# Minibinder mutations against a DUF3465 domain-containing protein

The target is a DUF3465 domain-containing protein from Pseudomonadota, possibly a single domain of it.

Target sequence: MMSSRFPALMLAGLTGLAASCLSSPAQARWGWKQEAPAASSMPATCNNQDFLNKQQDYENGGAKGDTPVHICGTVRAVSAKARHTRSGWHGYFYVTVAPNISIRIVTNLDEMHTPSWPWVNKGDQVEVVGRYYYDSYRKQGIDWTHRGTGKSWPIPGSVTVNGTKYD

Starting binder: QSAALRRRVAAFLRRVVRRLREAGLEADLRSYAGADDLDDPQLVYQIAVSMLEYETDPDKAAVLRQMIAAIEAAGYGGRRFRELLQ

Co-folded model of the target and the binder:
């Protein structure tokens, strides 16, 4: 995610006063000055309609940035293979949040306390707290499903599977 | 009405899966537990996009792009399709 954007941004940033600074790899940067999301914008309990409303806002072009969500539903599909990325190993599964609407869940396995992947199965009942990203209709999902926080995302996430929380 | 739409969607998705199989992508598709339900085009769409993210063979990637585009062109991959099924 960050690295695929970074090559284009670094080229542009290196040509101007958009100081990627002294190349501070984790510091505040152009494009990341968005205020931390308010905790009140994440539902305290499962609220699929909140997620669906947010998704609609992004699809209509009215929303920017990432937003916290709290969903629940049935696991519809699980990718059996964990995938290695620049940010670590990731496990992917898909949760049905409404009839005929599923959303991809992206778990950073290196940041979570979990058994070996996969630890979810089709048919499991799950709750997911995480960061909804919408880069485009094709490139959307819920990530940051782990308890650690960072400077750009201060809300701990989790995946609860049949009542057992993983974070 | 709804049954007729579901049959048309199912027939369309069978054609998508057939093209993926002909390109040697059926095993990859089947590695997604739960991808055997051919009447869920939004799920198939998301899985195809996920497969494309990690596909290194340019011929297979081209087929994945074609199938993703076909689902989009049919209107089965987005919010319009959700409205049709309600």
């Amino acid at each position: 995610m960050m690295s695929s954007r970074f090559p284009a941004l670094m080229l542009a940033g290196l040509t101007g006063l958009a100081a990627s600074c002294l190349s501070s790899p984790a510091q505040a940067r152009w494009g990341w000055k968005q205020e931390a999301p308010a905790a009140s914008s994440m539902p305290a309990t499962c609220n699929n309609q909140d997620f669906l409303n947010k998704q609609q806002d992004y699809e209509n072009g009215g929303a920017k940035g990432d937003t916290p969500v709290h969903i629940c539903g049935t696991v519809r599909a699980v990718s059996a293979k964990a995938r290695h990325t620049r940010s670590g190993w990731h496990g992917y599964f898909y949760v049905t949040v409404a009839p005929n609407i599923s959303i991809r869940i992206v778990t950073n396995l290196d940041e979570m306390h979990t058994p070996s992947w996969p630890w979810v199965n089709k048919g499991d009942q799950v709750e997911v707290v995480g960061r909804y990203y919408y880069d485009s209709y094709r490139k959307q999902g819920i990530d940051w499903t782990h308890r650690g926080t960072g400077k750009s995302w201060p809300i701990p996430g989790s995946v609860t599977v049949n009542g057992t929380k993983y974070d | 009405q709804s049954a007729a739409l579901r049959r048309r969607v199912a027939a369309f998705l069978r054609r998508v899966v057939r093209r993926l199989r002909e390109a040697g992508l059926e095993a990859d598709l089947r590695s997604y537990a739960g991808a055997d339900d051919l009447d869920d085009p939004q799920l198939v769409y998301q899985i195809a996009v996920s497969m494309l993210e990690y596909e290194t063979d340019p011929d297979k990637a081209a087929v994945l792009r074609q199938m993703i585009a076909a689902i989009e062109a049919a209107g089965y991959g987005g919010r319009r399709f959700r409205e049709l099924l309600q």

All structures and binding changes here are computed predictions, not measurements.

## Y to F at position 45, V to Q at position 49

In the binder's third helix, Y45 rests against target Y137 and R138, and V49 against target R138. Compared with the parent sequence, these mutations are predicted to leave a poorer binder. F45 keeps its packing and Q49 adds a hydrogen bond to the target R138 backbone, but binder A33 and G34 lose their backbone bonds to target V78 and R76. The local contacts do not explain the decline.

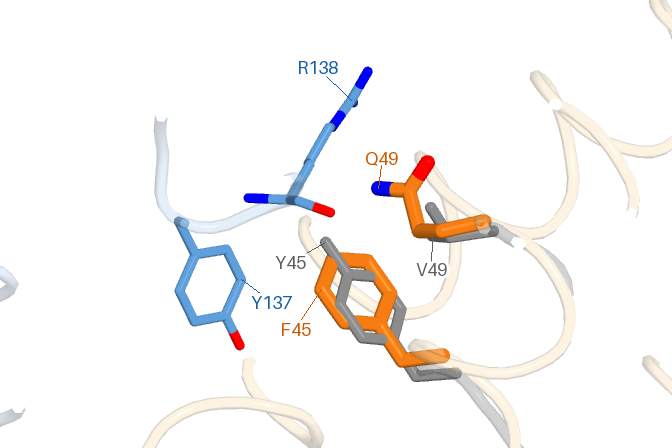
Y to F at position 45 and V to Q at position 49 beside target Y137 and R138, with old side chains gray, new ones orange and target residues blue. Each close-up shows one of several predicted models, with close polar atoms joined by dashes; the text follows the consensus of the predictions, so the two can differ.

## R to E at position 79, R to Y at position 82

In the binder's fifth helix, R79 hydrogen-bonds to target N60 and the E59 backbone, while R82 lies against target I101. With these mutations, the modelled interaction is undermined. E79 only packs against target Q56, and Y82 touches target L52 and I101. Losing the arginine's hydrogen bonds probably outweighs the added packing.

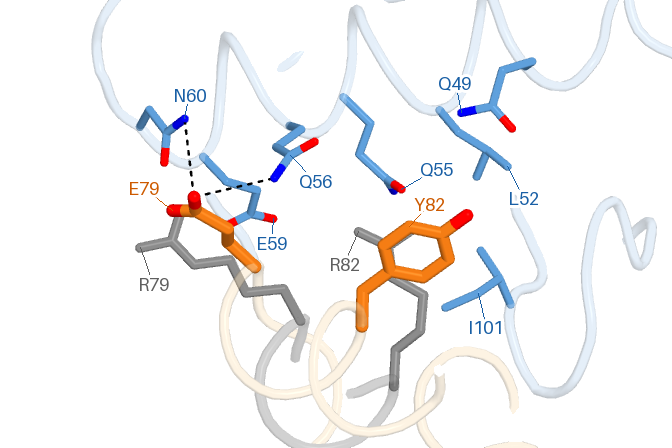
R to E at position 79 and R to Y at position 82 near target L52, Q56, E59 and I101.

## Y to A at position 54, E to T at position 72, R to Y at position 79

Binder Y54 packs against target R83 and Y92, hydrogen-bonding to the latter. Binder E72 forms a salt bridge with target R138, and binder R79 bonds to target E59 and N60. The expectation is that this mutant weakens binding. A54 reaches only target R83, T72 has no stable partner, and Y79 merely leans on target E59. All three give up polar contacts, so any could contribute.

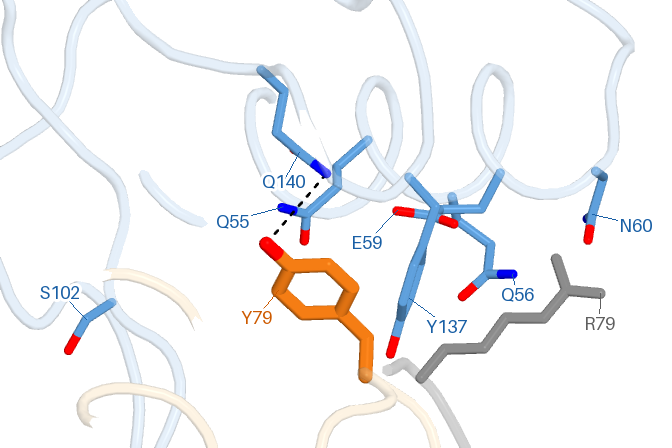
R to Y at position 79 near target Q56, E59 and N60.

## R to Y at position 6, Y to F at position 32, D to F at position 37

Binder R6, in the first helix, grazes target N100. Binder Y32, in the second, packs against target S79 and Y94, and the following loop's D37 forms a salt bridge with target R76. Think of this mutant as a predicted downgrade to binding. Y6 makes no lasting contact, F32 packs as before, and F37 hardly reaches target R76. The missing charge pair is a plausible cause.

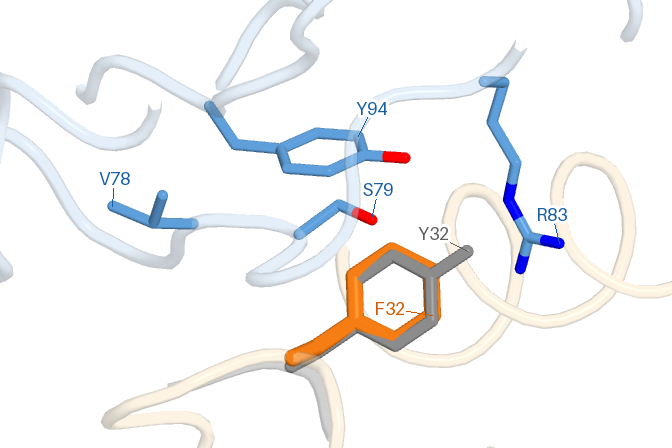
Y to F at position 32 among target V78, S79, R83 and Y94.

## S to V at position 31, I to V at position 47

Binder S31 makes a backbone-to-backbone hydrogen bond with target A80, and binder I47 sits against target Y94. If we introduce both mutations, the prediction is much looser binding. V47 still touches target Y94, but V31 disengages, and the backbone bonds from binder A33 and G34 disappear. Branched valine may fit poorly where the two backbones meet.

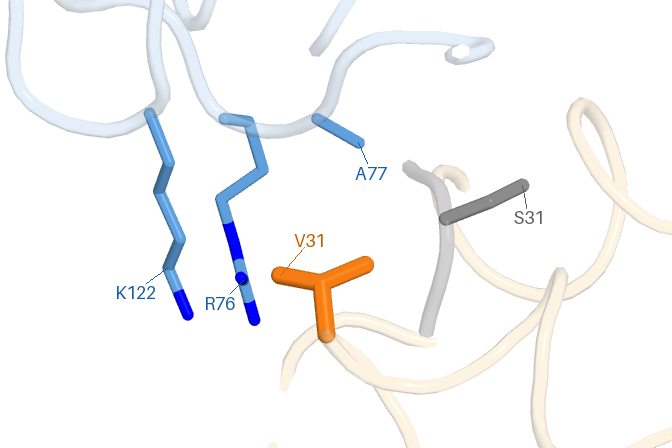
S to V at position 31 with target R76, A77 and K122, the old binder overlaid on the new pose.

## S to A at position 31, R to E at position 82

Binder S31 pairs with the target A80 backbone, and binder R82 packs against target I101. Predicted affinity for this mutant is sharply down. A31 only brushes target V78 and A80, while E82 lies against target N100 and I101. The lost backbone bond may matter, although bulk cannot explain it, since alanine is smaller than serine. The charge reversal could also contribute.

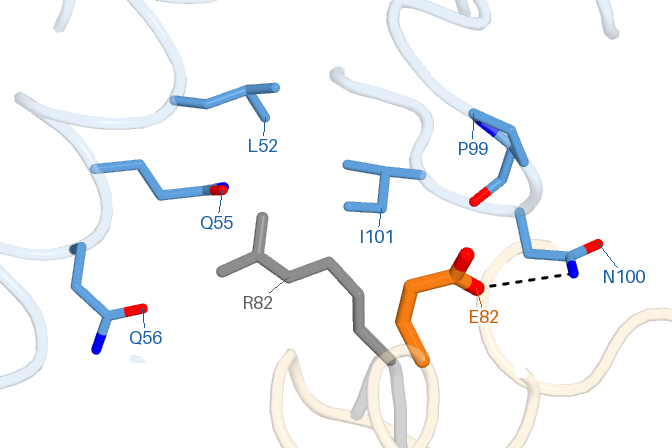
R to E at position 82 near target L52, N100 and I101.

## D to S at position 37, I to T at position 47, E to D at position 72

Binder D37 and E72 form salt bridges with target R76 and R138, respectively, and binder I47 contacts target Y94. Against the parent sequence, this mutant is predicted to be a far poorer binder. D72 keeps its bridge and adds a hydrogen bond to target Y137, but S37 loses its bridge. T47 scarcely meets target Y94, and binder Y32 leaves that ring too. Losing both a charge pair and hydrophobic cover is the likely cost.

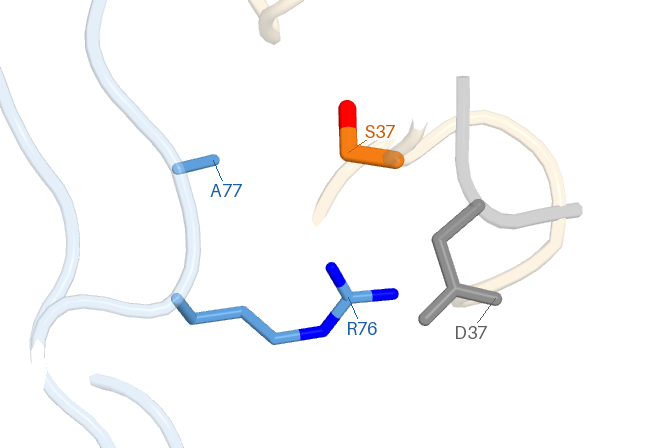
D to S at position 37 beside target R76 and A77, the old binder overlaid on the new pose.

## R to K at position 6, A to S at position 74

Binder R6 lightly touches target N100, while A74, in the binder's fourth helix, has no regular target contact. With these mutations, the modelled interaction is reinforced, and the mutant becomes the parent sequence. Neither new residue holds a contact. Elsewhere, binder R79 trades its bond to target N60 for one to the L52 backbone, and binder R82 bonds to the target N100 backbone. Any benefit seems indirect, and the contacts do not reveal which mutation supplies it.

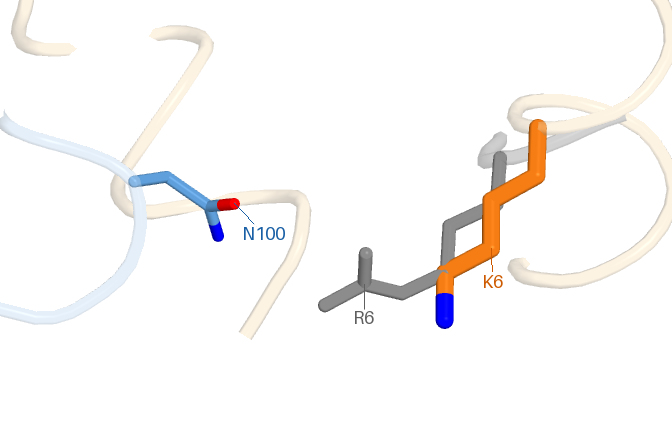
R to K at position 6 with target N100.

## L to T at position 43, Q to L at position 46, E to A at position 72

Binder L43 nestles against target R76, A77 and Y94. Binder Q46 touches target Y94 and hydrogen-bonds to the backbone of target S102 and R104, while binder E72 pairs with target R138. This mutant is expected to weaken binding greatly. T43 bonds to target R76 but leaves the other two, L46 only packs, and A72 loses the salt bridge. Backbone bonds from binder positions 31, 33 and 34 also vanish. Leucine cannot replace glutamine's hydrogen bonds, which probably accounts for part of the drop.

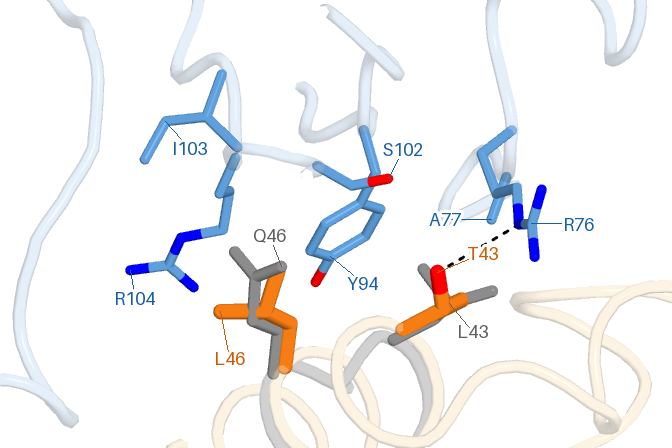
Q to L at position 46 and L to T at position 43 near target R76, A77, Y94, S102 and R104.

## S to F at position 31, E to K at position 53, I to V at position 68

Binder S31 bonds to target A80, binder E53 forms a salt bridge with target R104, and binder I68 packs against target R138. Think of this mutant as a major predicted downgrade. No reliable bound arrangement emerges, so its contacts are unknown. Lysine could repel target R104, and phenylalanine could crowd the backbone pairing.

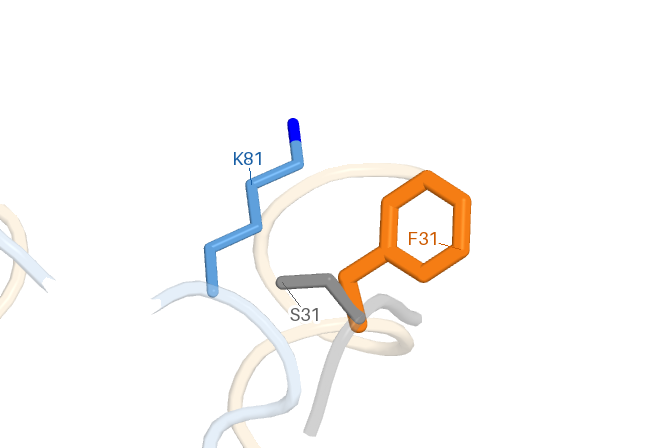
S to F at position 31 near target K81, the mutant overlaid on the parent's pose.

## Q to I at position 46, I to V at position 47

Both binder residues touch target Y94, and Q46 also bonds to the backbone of target S102 and R104. If we introduce these mutations, we expect looser binding. I46 packs against target Y94 and S102 without hydrogen bonds, while V47 and binder L43 lose touch with target Y94. Again, greasy packing seems a poor substitute for the glutamine amide.

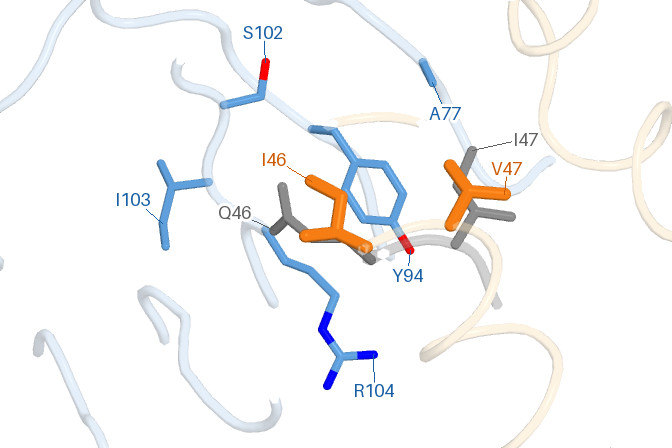
Q to I at position 46 and I to V at position 47 near target Y94, S102 and R104.

## D to G at position 37, Y to L at position 45, Q to M at position 46

Binder D37 pairs with target R76, binder Y45 lies against target Y137 and R138, and binder Q46 bonds to the target backbone at S102 and R104. Predicted affinity falls steeply. L45 keeps its neighbors, but G37 loses the salt bridge and M46 the hydrogen bonds. Binder position 31 also releases target A80. New salt bridges from binder D36 and D39 apparently fail to compensate.

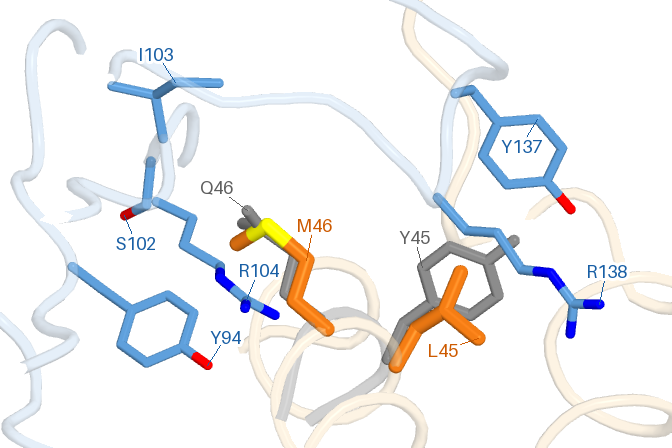
Q to M at position 46 and Y to L at position 45 near target Y94, S102, Y137 and R138.

## S to G at position 31, S to T at position 50, L to I at position 85

Binder S31 pairs with target A80, binder S50 hydrogen-bonds to target Y94 and R104, and binder L85 just reaches target N100. Against the parent sequence, these mutations are predicted to give a better binder, and all three carry forward. G31 keeps the backbone bond. T50 keeps both hydrogen bonds and adds packing against target Y92, probably through its extra methyl group, while I85 settles against target N100. Binder D37 gains a salt bridge to target K122, though binder A33 and G34 lose their backbone bonds. Adding packing while preserving these residues' bonds may explain the gain, but no mutation is isolated.

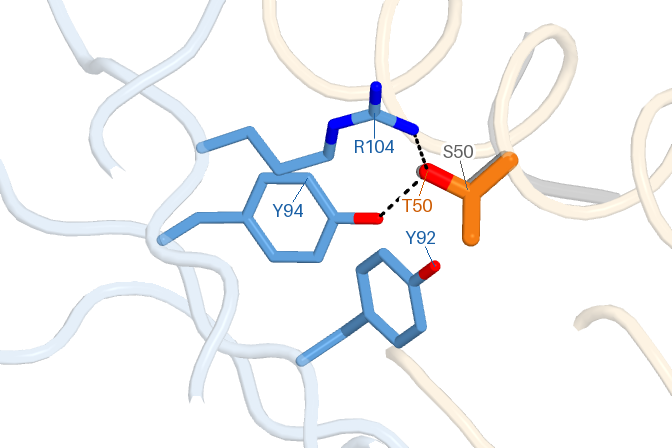
S to T at position 50 beside target Y92, Y94 and R104, the old binder overlaid on the new pose.

## L to W at position 43, E to V at position 53

Binder L43 fits against target R76, A77 and Y94, and binder E53 pairs with target R104. With these mutations, the modelled interaction is severely undermined. The binder cannot be placed with confidence. Tryptophan may be too large here, and valine cannot form the salt bridge.

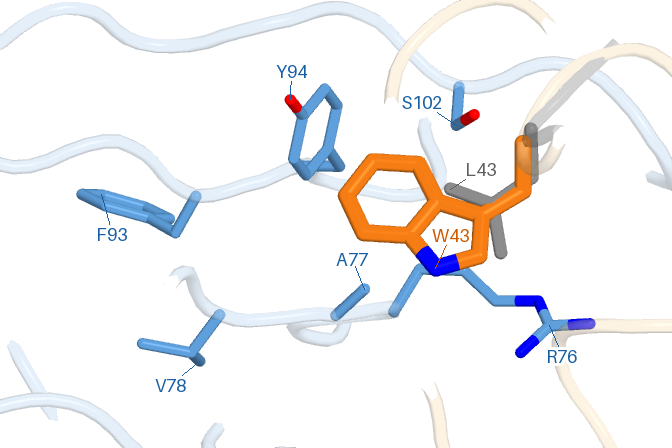
L to W at position 43 near target R76, A77 and Y94, the mutant overlaid on the parent's pose.

## Y to D at position 32, I to M at position 47

Binder Y32 now bonds to target R83 and the V78 backbone while packing against target S79 and Y94. Binder I47 also touches target Y94. The expectation is that this mutant greatly weakens binding. M47 stays on target Y94, but D32 only skims target A80, and binder G31 loses its backbone bond. The aromatic ring probably helps seat this segment.

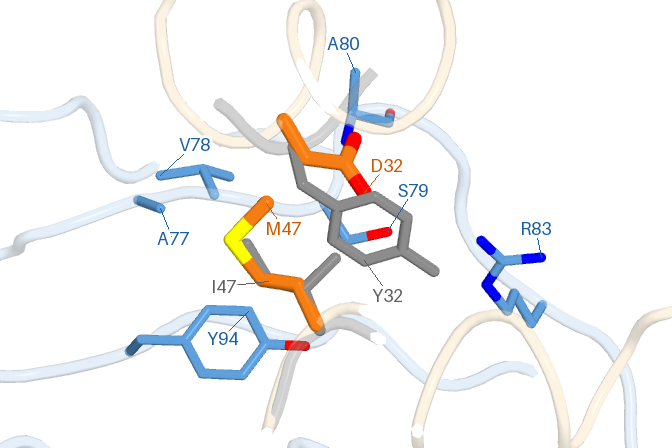
Y to D at position 32 and I to M at position 47 near target V78, S79, A80, R83 and Y94.

## What the predictions favor

The best design overall is: QSAALKRRVAAFLRRVVRRLREAGLEADLRGYAGADDLDDPQLVYQIAVTMLEYETDPDKAAVLRQMIAAIEASGYGGRRFRELIQ

It carries K6, G31, T50, S74 and I85, has a confidently modelled interface, and is predicted to bind better than the starting binder.

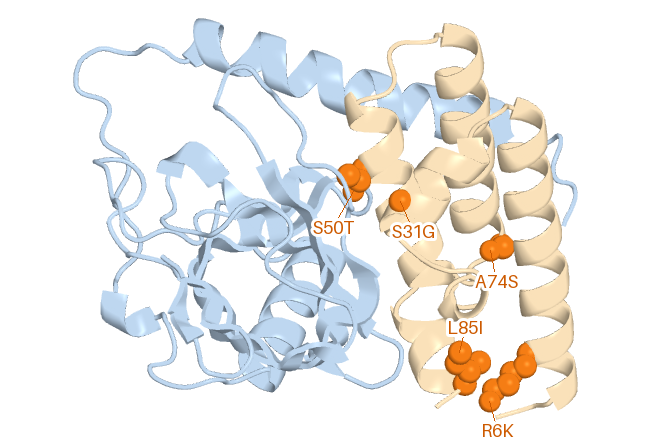
The final complex, with the target pale blue, the binder pale orange and side chains that differ from the start as orange spheres.

Every mutant combines mutations, so single-position preferences are inferences. At the center, the predictions favor binder L43, I47 and an aromatic residue at 32 around target Y94, with Q46 bonding to the target backbone. Binder T50 and Y54 supply both hydrogen bonds and packing around target Y92 and Y94. Glycine or serine at binder position 31 can keep the backbone bond to target A80, whereas the bonds from binder positions 33 and 34 appear dispensable.

Around this center, the predictions favor acidic binder residues facing target arginines: D37 with R76, E53 with R104 and E72 with R138. Binder Y45, V49 and I68 also pack against target R138, and binder R79 and R82 bond near target L52 and N100.

They argue against hydrophobic replacements for binder Q46, removing those binder acids or arginines, shrinking binder I47, resizing binder L43, and placing alanine, valine or phenylalanine at binder position 31.